Tuning a minibinder against ribonucleoside-diphosphate reductase

The surface this binder covers is mostly beta sheet: a strand with backbone available for pairing, the sheet face beside it, and nearby stretches of loop and helix. It belongs to ribonucleoside-diphosphate reductase from Phycisphaerae, and the sequence here may be just one domain of that protein.

The target sequence is: MTSLNTRRTLSSTRESMTHKFSINGHEGYLTLGLFDDGSVGEIFIKMAKEGSTLSGLIQGFCRAFSLCLQFGLPAADACKRFEGMRFDPMGPTSNPDIPNCSSILDYVSKYLQSSAVTSLQEDSQTPQAQNSAATAFSEAV

The 76-residue starting binder is: MEFRYFKLKNGDIVEIAVPDEDNIYARHFSVDNDPDKPLPYEVTEEPHPDDPGRAIYRFIDAYTDEVEEYIVPVQQ

Here is the predicted structure of the unmutated complex.
């Protein structure tokens, strides 16, 4: 163990991915802020139609979750605490790799552990593979 | 994949790539280089309700929920 309780900060030039999803017809967005190695360092969740209380609770959860990641909690371990939680909206999702979920937190936990997210880190950890986000940008040229 | 560039009101530059309907990649060049600040903007993209040849990009401040909108031609 190199350092416990040392906060890992995000880069001054930030890379992110915003993922659109729906759960039983309720649309939302998950935004991932990435560390330089492509691993997830922060999350933001926004549901398209939500009251101010739900919005505030979601924001609070996301900030606490993000701090846990920044202090070294592996995303997979964090996700095991929320996977399987049951509350509405739940049901069919827009993501064929996660056809059903039991809550917003269940969906996000499954998504964060999916290859769509974990592959971001694998590519960034190989210098010759170059940062996957940077490679995606350069391919547009 | 084509990239789009947006200059926000605060001077930030955002480089956007949209590989498919559900995912938006962004590289965010903030004028504020405070590494302890969260990502300042969430990004969404929707088709324009009255003009199918255009899309609406929204940059949403993660703390205040204030929105900047940009209406641009649809990409592939």
């Amino acid at each position: 163990m190199t350092s416990l309780n040392t906060r890992r900060t995000l880069s001054s030039t930030r890379e992110s991915m915003t993922h659109k999803f729906s759960i039983n017809g309720h649309e939302g967005y998950l935004t991932l802020g990435l560390f330089d190695d492509g691993s997830v360092g922060e999350i933001f969740i926004k549901m398209a139609k939500e009251g101010s209380t739900l919005s505030g609770l979601i924001q609070g959860f996301c900030r606490a979750f993000s701090l846990c990641l920044q202090f070294g909690l592996p995303a997979a371990d964090a996700c095991k605490r929320f996977e399987g939680m049951r509350f509405d909206p739940m049901g069919p999702t827009s993501n064929p790799d996660i056809p059903n979920c039991s809550s917003i937190l269940d969906y996000v936990s499954k998504y964060l552990q999916s290859s769509a997210v974990t592959s971001l880190q694998e590519d960034s950890q190989t210098p010759q593979a170059q940062n996957s986000a940077a490679t995606a940008f350069s391919e547009a040229v | 994949m084509e990239f789009r560039y947006f200059k926000l009101k605060n001077g930030d530059i955002v480089e956007i790539a949209v590989p498919d309907e559900d995912n938006i990649y962004a590289r965010h060049f903030s004028v504020d280089n405070d590494p302890d600040k969260p990502l300042p903007y969430e990004v969404t993209e929707e088709p324009h309700p009255d003009d199918p040849g255009r899309a609406i990009y929204r940059f949403i401040d993660a703390y205040t929920d204030e929105v900047e909108e940009y209406i641009v031609p649809v990409q592939q």

All structures and binding effects here are computed, not measured, and may be mistaken.

In the starting model, the backbones of binder D22, I24, A26 and H28 form hydrogen bonds with those of target K20, T18, S16 and R14, joining the binder's third strand to the target's sheet. Each design below is compared with the parent sequence, meaning the best one so far.

Does E45Q reduce the binder's affinity for the target? No, predicted affinity seems steady. This position lies in the binder's fourth strand, and neither glutamate nor glutamine makes lasting contact with the target, which probably explains why removing the charge matters so little. The parent sequence stays.

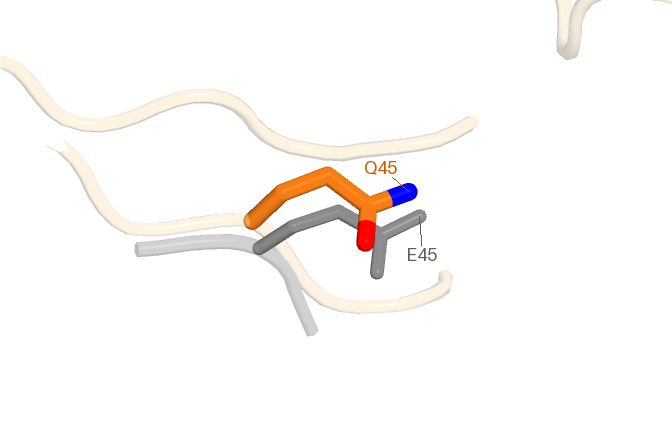
E45Q is shown with the old side chain in gray and the new in orange; target residues, blue in these close-ups, are too distant to appear here. Only one of the repeated predictions is pictured each time, with dashes for its possible hydrogen bonds; the text goes by what most predictions agree on, which may be fewer bonds.

Is the D22L design predicted to bind the target more strongly? No, it appears comparable. This loop residue bonds to target K20 through its backbone, which leucine can do as well as aspartate. Elsewhere, the backbone of binder P38 loses its hydrogen bond to target R14 at no evident cost. The mutation is not kept.

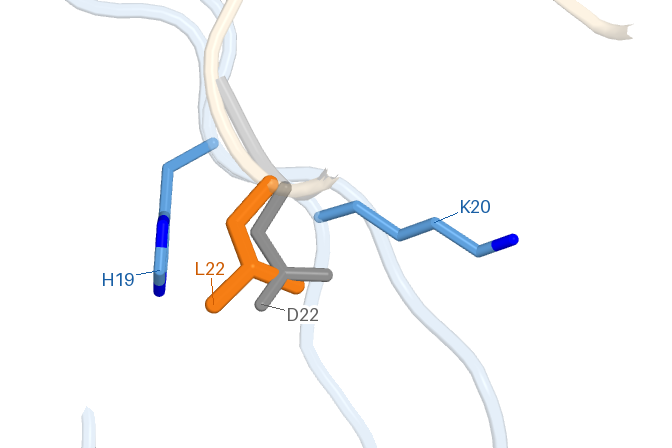
D22L is shown beside target H19 and K20.

Does P40T sacrifice binding strength? No, predicted strength improves. The loop proline has no lasting target contact, whereas threonine rests against target F44, and binder H28 gains a hydrogen bond to target S16. Threonine frees the backbone from proline's ring and offers a methyl group, which may help the loop settle on the aromatic side chain. P40T enters the parent sequence.

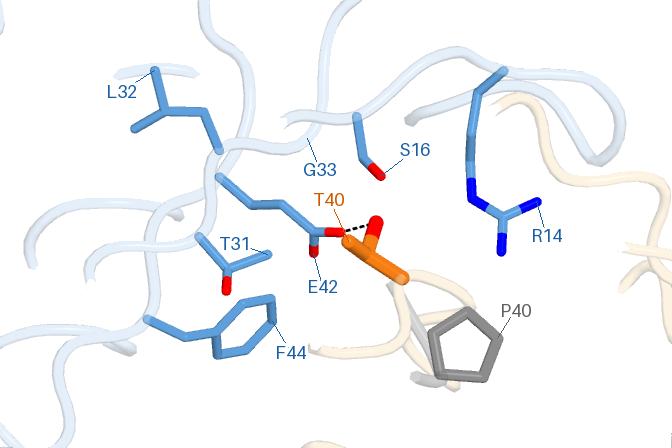
P40T is shown near target R14, S16, E42 and F44, with the old binder overlaid on the new pose.

If L39Y were made, would binding suffer? No, it is expected to hold steady. Leucine in this loop lies against target R14, and the larger tyrosine also reaches target S12. The binder shifts, bringing its Y63 onto target F44 and taking its E15 off target F137. These gains and losses may cancel, and the parent sequence is unchanged.

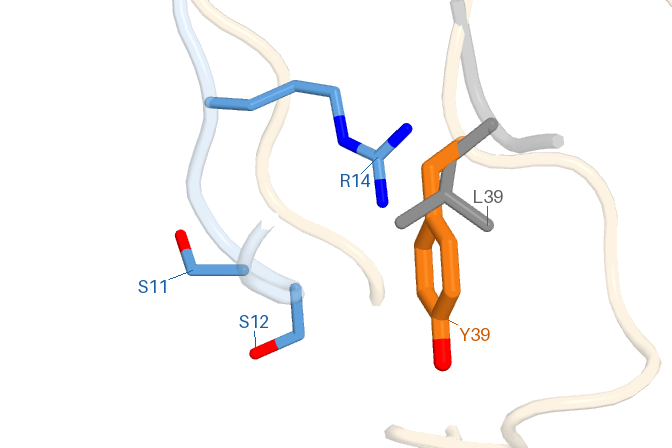
L39Y is shown with target S11, S12 and R14.

True or false: the design with L39Q and Y63I would outperform the parent sequence. False, the two are predicted to tie. Binder Q39 keeps leucine's contact with target R14 and adds a backbone hydrogen bond to it, while binder T40 gains a hydrogen bond to target R14 and contact with target E42. In another loop, binder Y63 leans on target R63, but isoleucine only grazes target Q59 and R63. One mutation could be offsetting the other, and neither is kept.

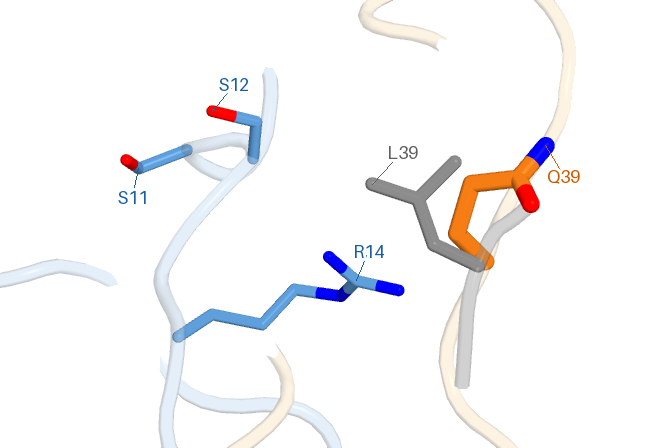
L39Q is shown next to target S11, S12 and R14.

What verdict describes the predicted binding consequence of P38A? Improvement. The loop proline only brushes target E42 and F44, while alanine sits against target S12. Binder T40 and the backbone of binder P35 gain hydrogen bonds to target R14, and binder Y63 meets target F44, although binder E15 and L39 give up packing with target F137 and R14, respectively. Removing the proline plausibly lets the loop fit better around the arginine. P38A is carried forward.

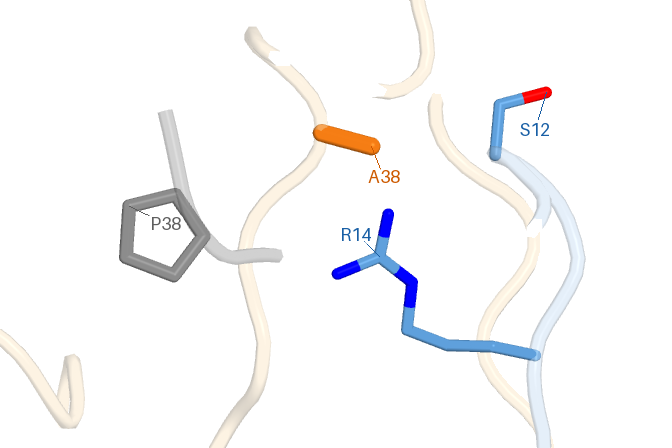
P38A is shown with target S12 and R14, with the old binder overlaid on the new pose.

Do A26K and R27E together reduce affinity? Yes, predicted affinity falls sharply. In the parent sequence, these third-strand residues provide a backbone bond from A26 to target S16 and a salt bridge from R27 to target E15. The mutant cannot be placed reliably, so its contacts are unknown. Glutamate might repel target E15, and lysine might crowd the paired strands, but their effects cannot be separated. Both are discarded.

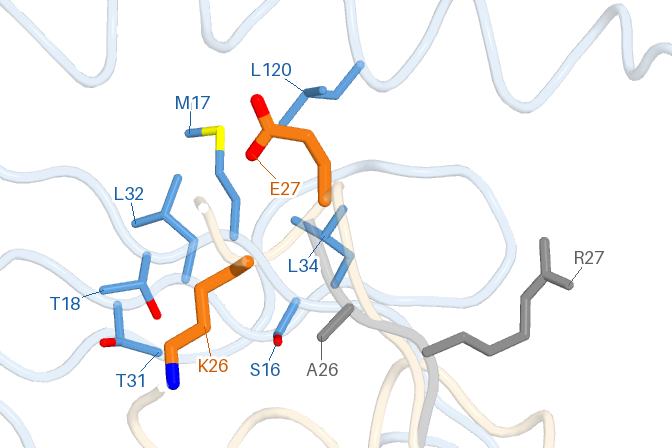
A26K and R27E are overlaid on the earlier design's pose, near target S16, M17, T18 and L120.

Is the design with F29E and N33K predicted to bind more strongly? Yes, it appears to. Binder F29, in the third strand, rests on target T13, whereas glutamate only skims target S12 and T13. Loop position 33 hardly reaches target S12 either way, so local contacts do not explain the gain. Farther off, binder A38 and Y41 gain backbone hydrogen bonds to target R14 and S16, respectively, and binder E42 meets target T31. Binder H28 loses its packing with target R14 and S16 and its hydrogen bond to S16. The mutations join the parent sequence as a pair.

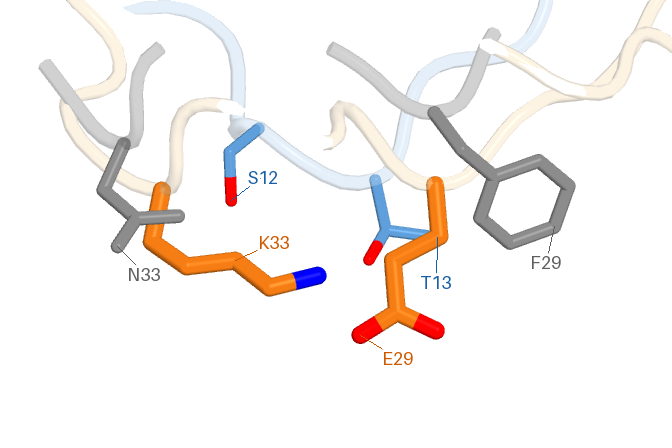
F29E and N33K are shown with target S12 and T13.

Does combining D22E with L39P sacrifice binding strength? No, computed strength improves. Binder E22 retains the backbone bond to target K20, and P39, like leucine, only grazes target R14. The contacts offer no explanation. Proline might stiffen its loop in a useful shape, but neither loop mutation is tested alone. Both are carried forward.

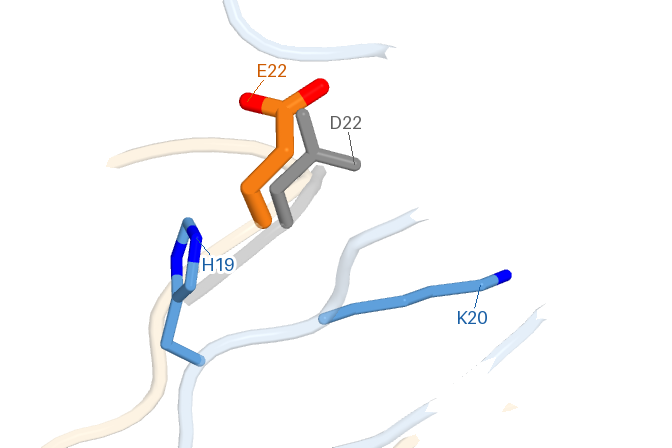
D22E is shown alongside target H19 and K20.

If F3G and A26T were made, would binding suffer? Yes, it is predicted to suffer badly. The binder adopts a different pose, in which T26 has no stable contact to replace alanine's backbone bond with target S16. Near the binder's N terminus, F3 has no lasting target contact in the parent sequence, and glycine just brushes target T18 and Y29. Glycine could loosen the fold, or branched threonine could disturb strand pairing. The parent sequence stays.

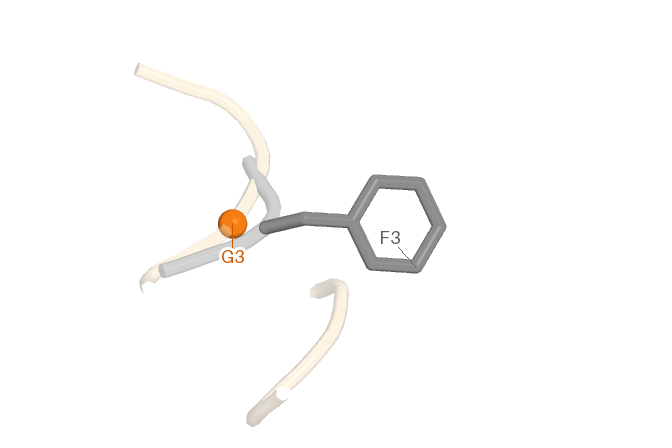
F3G is shown with the old binder overlaid on the new pose and no target residue near enough to draw.

True or false: the design with I24S and A62E would outperform the parent sequence. False, it is predicted to underperform by a wide margin. Binder I24 pairs its backbone with target T18, and loop residue A62 nestles against target F44. The mutant docks differently, and neither replacement holds a target contact. Serine may support the strand less well, and glutamate seems poorly suited to a nonpolar ring, so either could be responsible. Neither is kept.

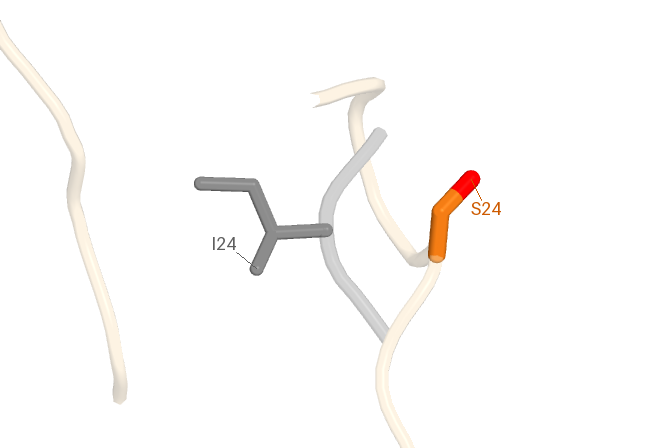
I24S is shown with the old binder overlaid on the new pose, too far from any target residue for one to be drawn.

What is the predicted binding consequence of Y25I? None. This third-strand tyrosine lies against target M17 and L120, while isoleucine contacts target E15 instead. Binder N23 picks up target M17, and binder H28 gains packing and a hydrogen bond with target R14, though binder Y63 loses its packing with target E42. The neighbors may be compensating for the missing ring. The parent sequence keeps tyrosine.

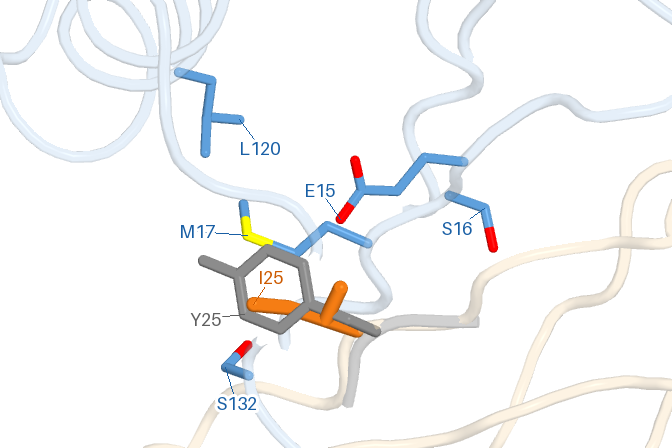
Y25I is shown among target E15, S16, M17, L120 and S132.

Does E22Q reduce affinity? No, modelled affinity seems steady. The backbone bond to target K20 survives, as it does with aspartate and leucine, suggesting that this loop contact does not depend on side-chain charge. Glutamate remains in the parent sequence.

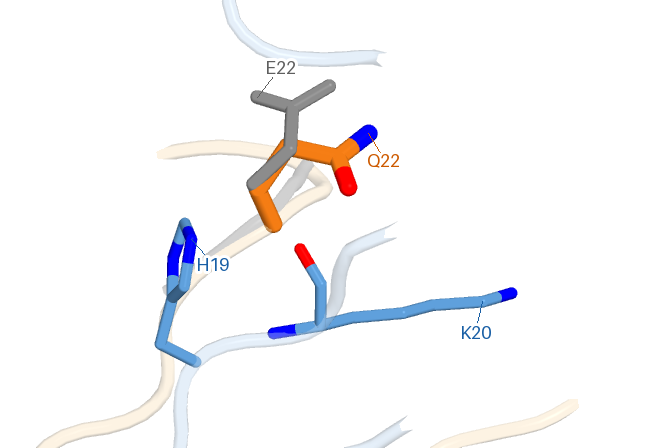
E22Q is shown with target H19 and K20.

Is the A62V design predicted to bind more strongly? No, it appears to bind far more weakly. Alanine fits against target F44, but valine holds no target contact and the binder shifts. Binder S30 and T40 lose their packing with target S12 and F44, respectively, and binder Y41 loses its backbone bond to target S16. Binder Y5 does gain contact with target A136. Valine is also nonpolar, so the likely problem is bulk, which would fit the earlier design containing A62E too. Alanine stays.

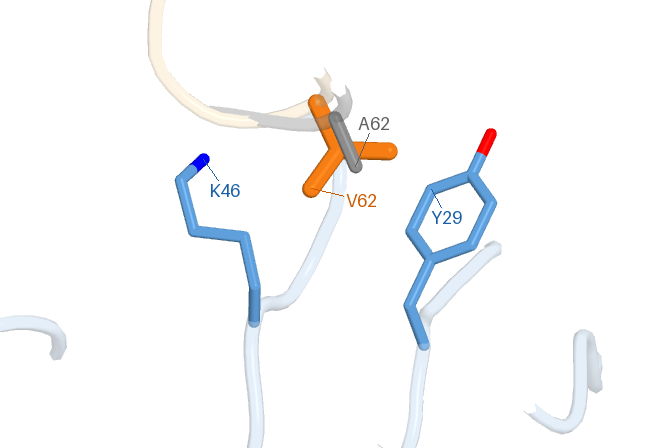
A62V is shown with target Y29 and K46, with the old binder overlaid on the new pose.

Does E42S sacrifice binding strength? No, predicted strength is preserved. Binder E42, in the fourth strand, touches target T31 and forms a salt bridge with target K46. Serine gives up the bridge but contacts target Y29 and T31 and hydrogen bonds to T31, apparently an even trade. The parent sequence is unchanged.

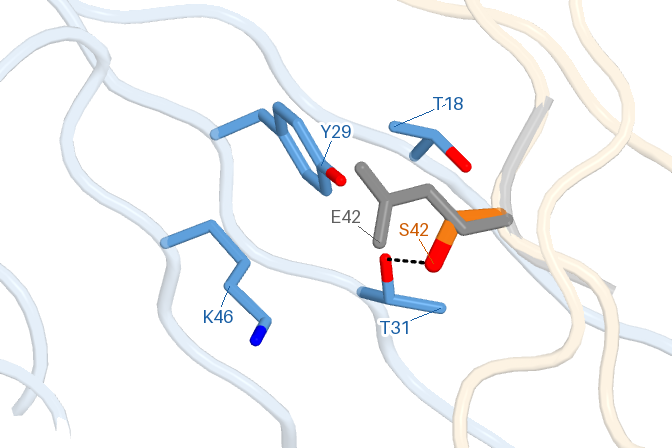
E42S is shown with target T18, Y29, T31 and K46.

If E29R and E42Q were made, would binding suffer? Yes, it is predicted to suffer. Binder position 29 only skims target S12 and T13 before and after, while binder Q42 keeps contact with target T31 but loses the salt bridge to target K46. Binder Y63 also loses its hydrogen bond to target R14 and its packing with target E42, though binder H28 gains contact with target R14. Since E42S tolerates losing the same bridge, that loss may not be the whole cause: glutamine lacks serine's new contacts, and the charge reversal at 29 could contribute. Both mutations are dropped.

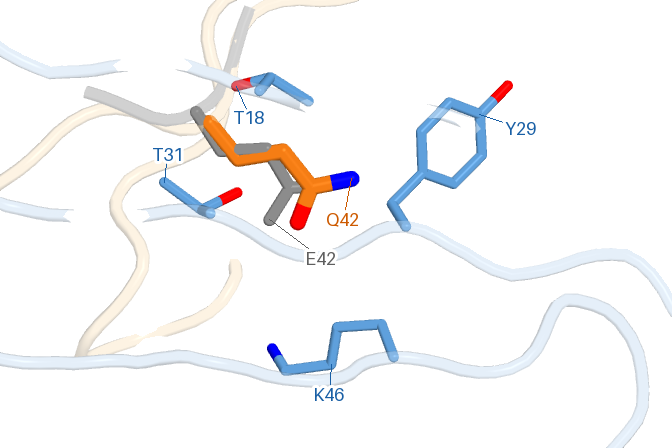
E42Q is shown near target T18, Y29, T31 and K46.

The best design of the series carries D22E, F29E, N33K, P38A, L39P and P40T. It is predicted to bind far better than the starting binder, and its interface is modelled with confidence.

Its sequence is: MEFRYFKLKNGDIVEIAVPDEENIYARHESVDKDPDKAPTYEVTEEPHPDDPGRAIYRFIDAYTDEVEEYIVPVQQ

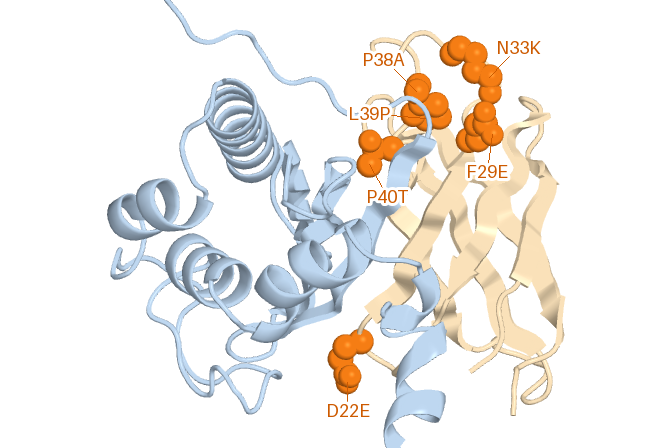
The whole final complex is shown with the target in pale blue, the binder in pale orange and the side chains that differ from the start as orange spheres.

What, then, does this target want from a binder? The predictions favor a strand that pairs with the target's own, with the backbones of binder positions 22, 24, 26, 28 and 30 bonding to target K20, T18, S16, R14 and S12. Position 22 accepts varied side chains, and position 25 takes tyrosine or isoleucine. It looks safest to keep nonpolar I24, small A26 and the positive R27 that meets target E15, although the evidence for each comes from paired mutations.

On the sheet face, the predictions favor covering target F44 with binder T40, A62 and Y63. In the binder loop around target R14, they prefer alanine at 38 and threonine at 40 to proline, while position 39 accommodates several residues, proline included. Acidic binder residues D36 and D65 meet target R7 and K46, and binder position 42 can be glutamate or serine. The changes to avoid are those that risk disturbing the paired strand and, on the clearest single-mutation evidence, added bulk at binder position 62.